The target is a DNA-binding response regulator of the OmpR family from Catenuloplanes.

Target sequence: MTTMDVAVEAGTAGASELVVSVRVRLGDQGLTPEAERVIQFLRRIAAHDVPDGDDGVLILDPMARLAMRDGRELPLTRLEFELLHFLARHPKRAFSRRELLDHVWPGEQIGGRTVDVHVRRLRLKAGNAPLVSTLRGFGYRLHPAARVTLA

Starting minibinder: NNGPRILQLRLPMPASRFRRGIDPSLSEEERLLLGAIRTAIDIFRLLAPYFDPAIVTIYPKDDPDRRVIARRDDDGRFIVIVEIDGRTFRQYVN

The predicted pose of the binder on its target:
């Protein structure tokens, strides 16, 4: 009797949901496009059952230009986001600095050393998490251990 | 049409999502609470540049009296409030 009762109690204790309730005041013109994207991002996170999303996985939303990890925004600049997004779209391929300049930032007034600066800035913002691998003498790729999901 | 309008979203999520990344040596309930606090703070920070006010409340679906609230107080300071078992805990967040 006691063992069966304990098993039933453990089963019911493990089956809960939390409700995230968000209340915001709208301005006279309703939602701005930026605010709408944030709301839409929250809805997608809540509805999306992606196993990697909340456990140290970096989620990129290219429409909103938002990067999230552990429920927090990672504040990437436009150029940093575009670089990471490009590498994440090609996770098994390495790119030279020239290829990155040509494919990621076409038409930008960016010098060759700027790729290195943006990789360094991405690494600093990622903390200890692996994100970008350097292939010495060639260029960069998404780190094989990087946990990045495109939303 | 000139009065303020409130948008409210209710987003149910599995409790397991909140326990991820929390010290596994802690009890299931401690992990859930710490995860809810972290999540409320992060969602509030995402909303605050675009909305004033914004209030984030996280609570178990079957026990809404146990909750975490992230908001600004009357002085505009960011505060997290935990209401559990008739007790209230408050902490300002930078």
């Amino acid at each position: 009797m006691t063992t069966m009762d304990v098993a039933v109690e453990a089963g019911t204790a493990g089956a809960s949901e939390l409700v995230v309730s968000v209340r915001v005041r709208l301005g006279d013109q309703g939602l701005t496009p930026e605010a709408e994207r944030v709301i839409q991002f929250l809805r997608r996170i809540a509805a999306h059952d992606v196993p990697d999303g909340d456990d140290g996985v970096l989620i990129l939303d290219p429409m909103a230009r938002l990067a999230m990890r552990d429920g927090r925004e990672l504040p990437l600049t436009r150029l940093e986001f575009e670089l990471l997004h490009f590498l994440a779209r090609h996770p098994k391929r390495a790119f030279s600095r020239r290829e990155l300049l040509d494919h990621v930032w076409p038409g930008e007034q960016i010098g060759g050393r700027t790729v290195d600066v943006h990789v360094r800035r991405l690494r600093l913002k990622a903390g200890n998490a692996p994100l970008v691998s350097t292939l010495r003498g060639f260029g960069y790729r998404l780190h094989p251990a990087a946990r990045v999901t495109l939303a | 049409n000139n009065g303020p309008r409130i948008l409210q979203l209710r987003l149910p999520m599995p409790a397991s999502r909140f326990r991820r990344g929390i010290d596994p040596s802690l009890s299931e309930e401690e992990r859930l609470l710490l995860g809810a606090i972290r999540t409320a703070i992060d969602i509030f920070r995402l909303l605050a540049p675009y909305f004033d006010p914004a209030i984030v409340t996280i609570y178990p679906k079957d026990d809404p009296d146990r909750r975490v609230i992230a908001r600004r107080d009357d002085d505009g300071r960011f505060i997290v409030i935990v209401e559990i078992d008739g007790r209230t805990f408050r902490q300002y967040v930078n």

All structures here are computed, and the effect of each mutation is inferred from the modelled interface rather than measured.

The first design, D42R with Y50K and I58V, is predicted to be neutral, so the starting binder remains the reference. On the binder's second helix, R42 forms a salt bridge with target D55, and K50 forms one with target E73. On its second strand, the shorter V58 loses target V20. The gains and losses may simply cancel.

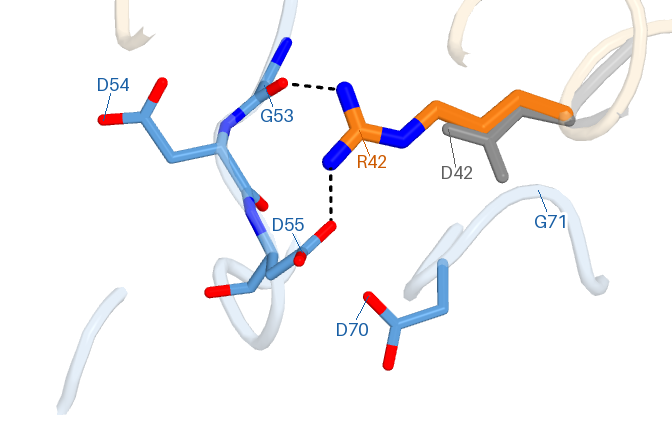
D42R near target D55, D70 and G71, with the old side chain gray, the new one orange and target residues blue. Throughout, dashed lines are the polar contacts of just the one model drawn; some don't hold up in repeat predictions, and the text doesn't count them.

With L46K, A54L and I58V, computed binding goes down. Binder L46 lies against a hydrophobic patch of target V38, F41, L66 and M68, and lysine keeps only V38. A charge probably suits that patch poorly, though V58 also loses target V20 and L54 adds little.

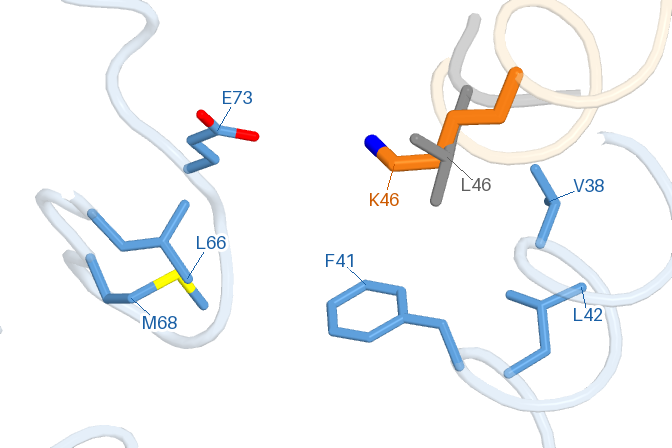
L46K beside target V38, F41, L66 and M68.

R17I, F18Y and L47V together are predicted to diminish binding sharply. In the binder's first helix, I17 gives up arginine's hydrogen bond to the target I45 backbone, and Y18 loses target V20. In the second, valine hardly reaches target V22, V24 and L42, which leucine covers. Any of these losses could matter.

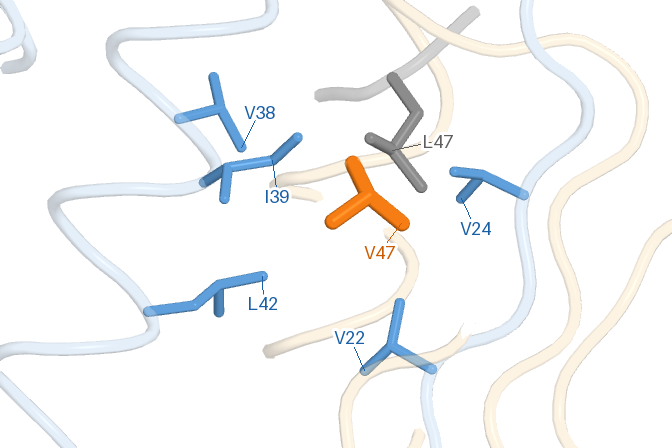
L47V facing target V22, V24 and L42.

The combination of L46M, Y50F, I58Y and P60L is predicted to be strongly deleterious. No reliable complex emerges, so there are no new contacts to interpret. One possibility is that tyrosine is too bulky for the spot where binder I58 meets target L18 and V20.

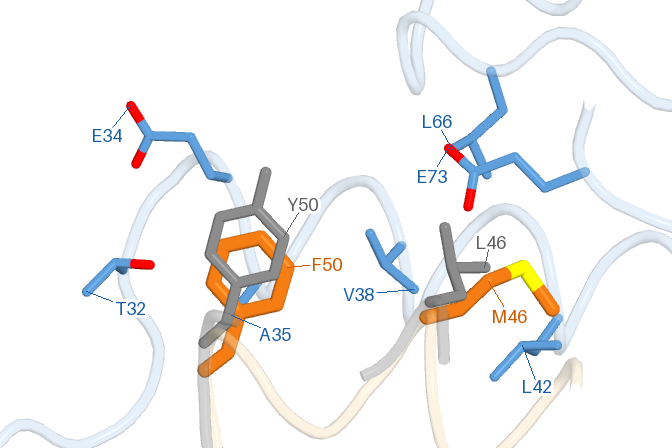
L46M and Y50F with target E34, A35, V38 and L66.

L7Y, L9F, D42N and Y59D leave computed binding about the same, and the reference stands. The binder shifts, and the aromatic rings on its first strand find extra contacts, Y7 with target L31 and F9 with target V22. Meanwhile D59 loses tyrosine's backbone pairing and packing with target V19, perhaps offsetting them.

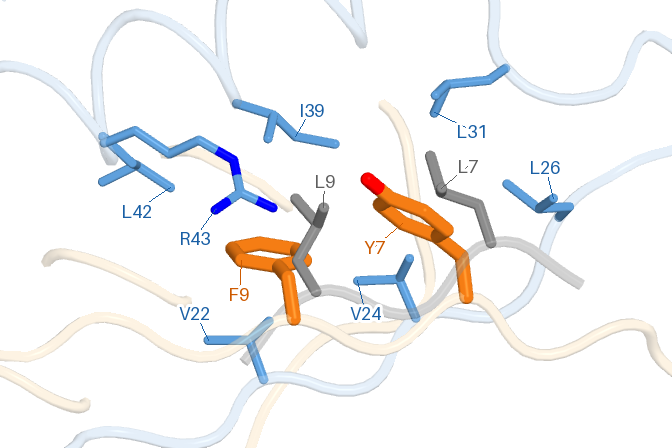
L7Y and L9F along target V22, V24, L31 and I39.

A design carrying A15V, R38Y and L46A is predicted to bind more weakly. Binder V15 extends its contacts from target S16 to E17 and L18, while Y38 only grazes the target. Alanine at 46 abandons the hydrophobic patch and, in this setting, gains nothing in return, which may contribute.

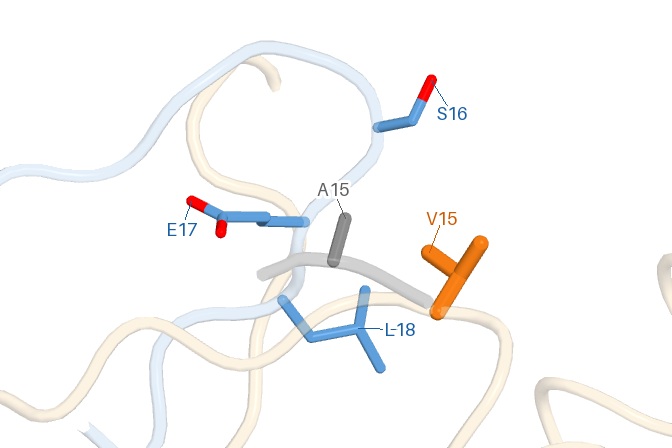
A15V next to target S16, E17 and L18.

D42R, P53E and A54V are predicted to boost binding, and this design becomes the reference. Binder R42 reaches the target's acidic loop, forming a salt bridge with D52 and a hydrogen bond to the G53 backbone. On the second strand, E53 keeps its backbone pairing with target R25 and adds a salt bridge to it, while V54 settles against target V24. Since D42R also appears in a neutral design, the strand mutations may be important here.

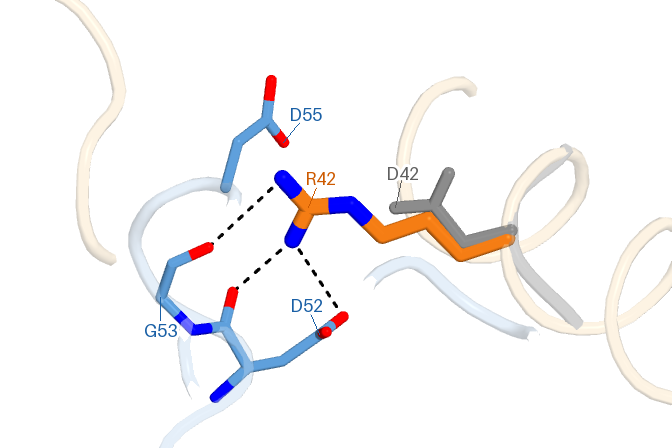
D42R beside target D52, G53 and D55.

Computed binding drops steeply with R17Y, E29V, L46T and T57S. Binder Y17 finds target H48 and D52 but forfeits arginine's hydrogen bonds to the backbone of target I45 and A46. That is a plausible cost, since arginine suits the exposed carbonyls at the end of a helix. Binder T46 also withdraws from the hydrophobic patch, whereas S57 preserves its strand pairing.

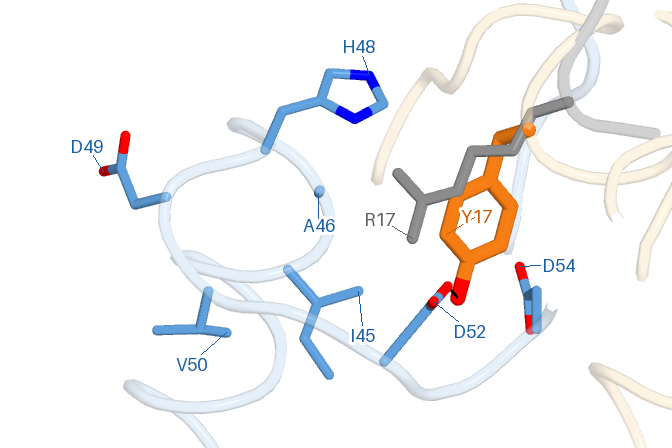
R17Y near target I45, A46, H48 and D52.

R10D, L46A and K61V are predicted to be beneficial, and all three pass into the new reference. On the first strand, D10 hydrogen-bonds to target S21, which arginine scarcely reaches. Binder V61 loses a salt bridge to target E17 but keeps the backbone pairing. This time binder A46 touches target M68 and makes a backbone hydrogen bond with target G71, while binder R38 and R42 gain bonds to the acidic loop. With R42 present, a small residue at 46 may let the helix sit closer.

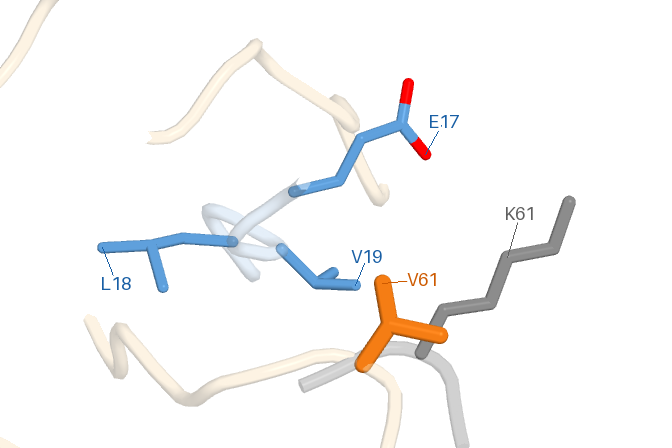
K61V alongside target E17, L18 and V19.

Adding P4Y, P14A, Y50K and I58V gives a design predicted to bind more tightly, and it takes over as the reference. Near the binder's N-terminus, Y4 rests on target R25. Binder K50 still lies along target E34, A35 and V38, and turns a hydrogen bond with target E73 into a salt bridge. V58 now retains both target L18 and V20, and A14 stays peripheral. The new packing and charge pair are plausible contributors, but neither is tested alone.

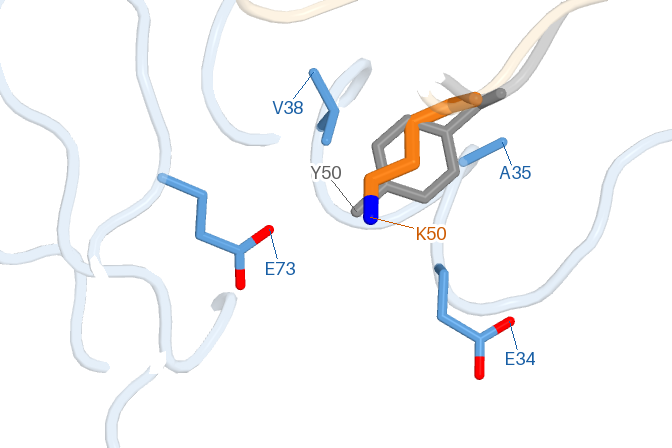
Y50K with target E34, A35, V38 and E73.

L7Y, Q8M and P12A are predicted to be highly deleterious. Binder Y7 reaches target I39 and R43 but loses leucine's backbone hydrogen bond with target V24. M8 loses glutamine's bond to target R23 and pairs with target V6 instead, while A12 remains marginal. Disturbed strand pairing is a likelier cause than tyrosine itself, which was tolerated earlier with that pairing intact.

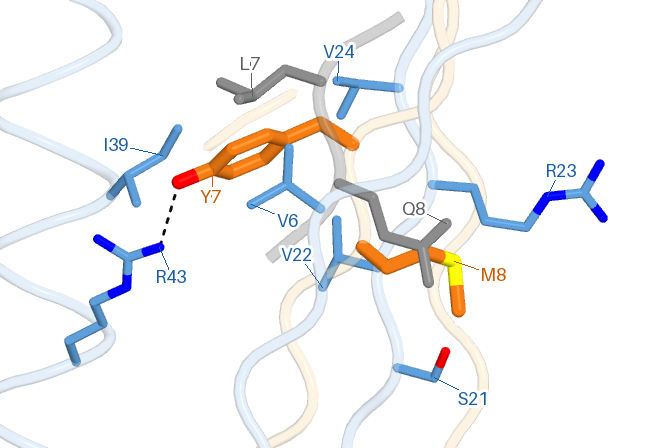
L7Y and Q8M among target V6, R23, V24 and R43.

With M13V, R45K and E53Q, computed binding falls a long way. Binder V13, at the end of the first strand, keeps methionine's contacts with target L18 and A46. However, K45 loses the hydrogen bond to the target D70 backbone while staying near the like-charged target R72, and Q53 loses both its backbone bond and its salt bridge to target R25. These polar losses seem the better explanation.

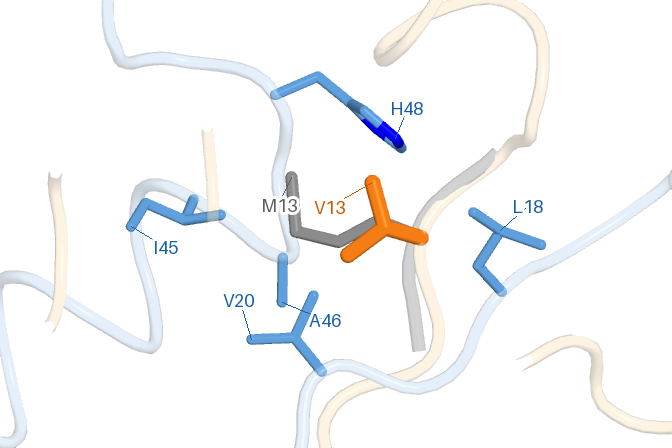
M13V near target L18, V20 and A46.

D10E, A46L and K50Y are predicted to diminish binding greatly. Binder E10 keeps the bond to target S21, and Y50 reduces the salt bridge with target E73 to a hydrogen bond. L46 regains target V38 and F41 but loses the backbone bond to target G71, and binder R42 lets go of target D54 and D70. Leucine may hold the helix away from these polar partners.

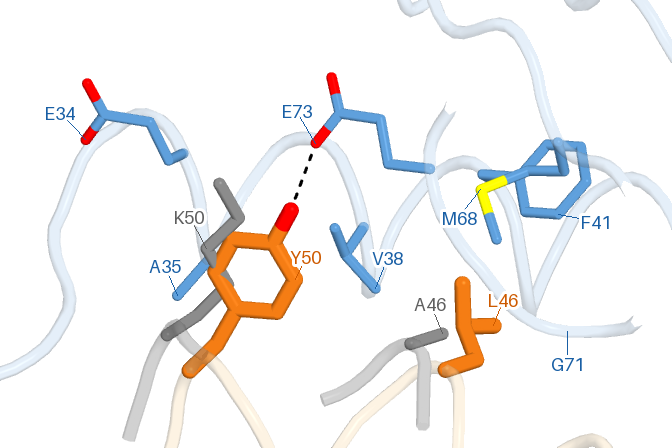
K50Y and A46L with target V38, F41, M68, G71 and E73.

A design with L9Y, D10L and V58L is predicted to bind far more weakly, and it cannot be placed on the target with confidence. Leucine at 10 has no side-chain group to bond with target S21, and the larger residues at 9 and 58 could crowd the paired strands. Without a dependable structure, both ideas are conjecture.

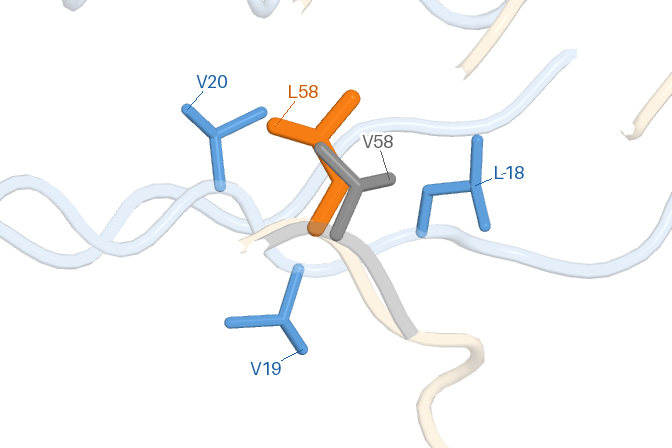
V58L beside target L18, V19 and V20.

R5K, M13Q and E53D are predicted to be neutral, leaving the reference unchanged. Binder K5, Q13 and D53 all keep their backbone hydrogen bonds, to target L26, L18 and R25 respectively. D53 lacks the salt bridge to target R25, which suggests that the backbone pairing matters more there.

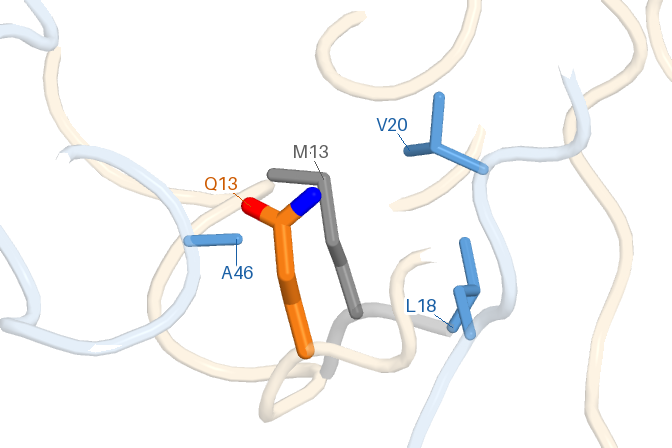
M13Q near target L18, V20 and A46.

Computed binding goes down sharply with L9K, D10A and G21P, and again the complex is too uncertain to read. Lysine would put a positive charge where binder L9 lies against target R43, and alanine removes the side chain that bonds to target S21. Proline might also strain the binder loop at 21, but the causes cannot be separated.

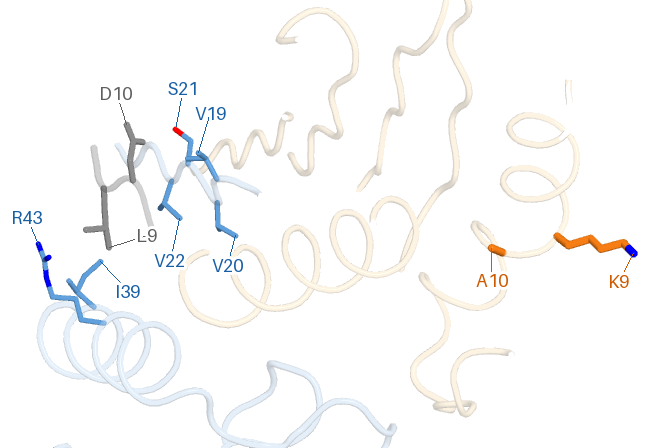
L9K and D10A, laid onto the reference pose, with target S21, V22 and R43.

L11I, F18Y, E53R and D62S are predicted to be strongly deleterious. Binder I11 keeps leucine's contacts with target V20, L42 and A46, but Y18 again loses target V20, and S62 leaves target A15. Binder R53 loses the backbone bond to target R25 and sets one positive charge against another, which probably contributes.

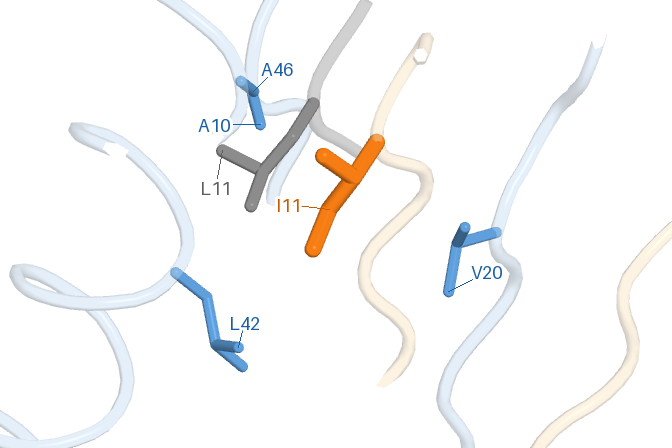
L11I among target A10, V20, L42 and A46.

The best design overall carries P4Y, R10D, P14A, D42R, L46A, Y50K, P53E, A54V, I58V and K61V. It is predicted to bind far more tightly than the starting binder, with a confidently modelled interface.

Final minibinder: NNGYRILQLDLPMAASRFRRGIDPSLSEEERLLLGAIRTAIRIFRALAPKFDEVIVTVYPVDDPDRRVIARRDDDGRFIVIVEIDGRTFRQYVN

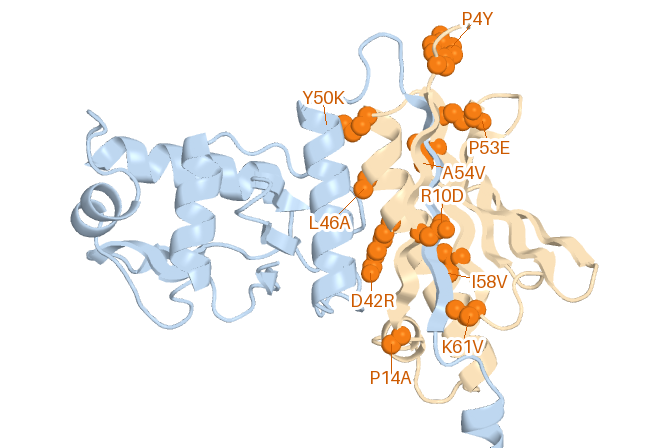
The final complex, with the target pale blue, the binder pale orange and side chains that differ from the start as orange spheres.

The predictions favor a binder that flanks the target's S16 to L26 stretch with two strands, roughly binder positions 5 to 13 and 53 to 61, and keeps their backbone hydrogen bonds intact. Hydrophobic side chains at binder 7, 9, 11, 18, 43, 47, 51 and 54 cover the target's strand and neighboring helix, with a compact valine at 58. Polar partners complete the interface: binder R17, R38, R42 and R45 for the target's backbone carbonyls and acidic loops, K50 for target E73, D10 for target S21, and an acidic residue at 53 beside target R25. Alanine is favored at binder 46 once R42 and the other accompanying mutations are in place.

The substitutions to avoid, all seen only in combination, are a positive charge at binder 9, 46 or 53, tyrosine at 18, leucine or tyrosine at 58, a nonpolar residue at 10, a shorter side chain at 47, and replacement of R17 or R45.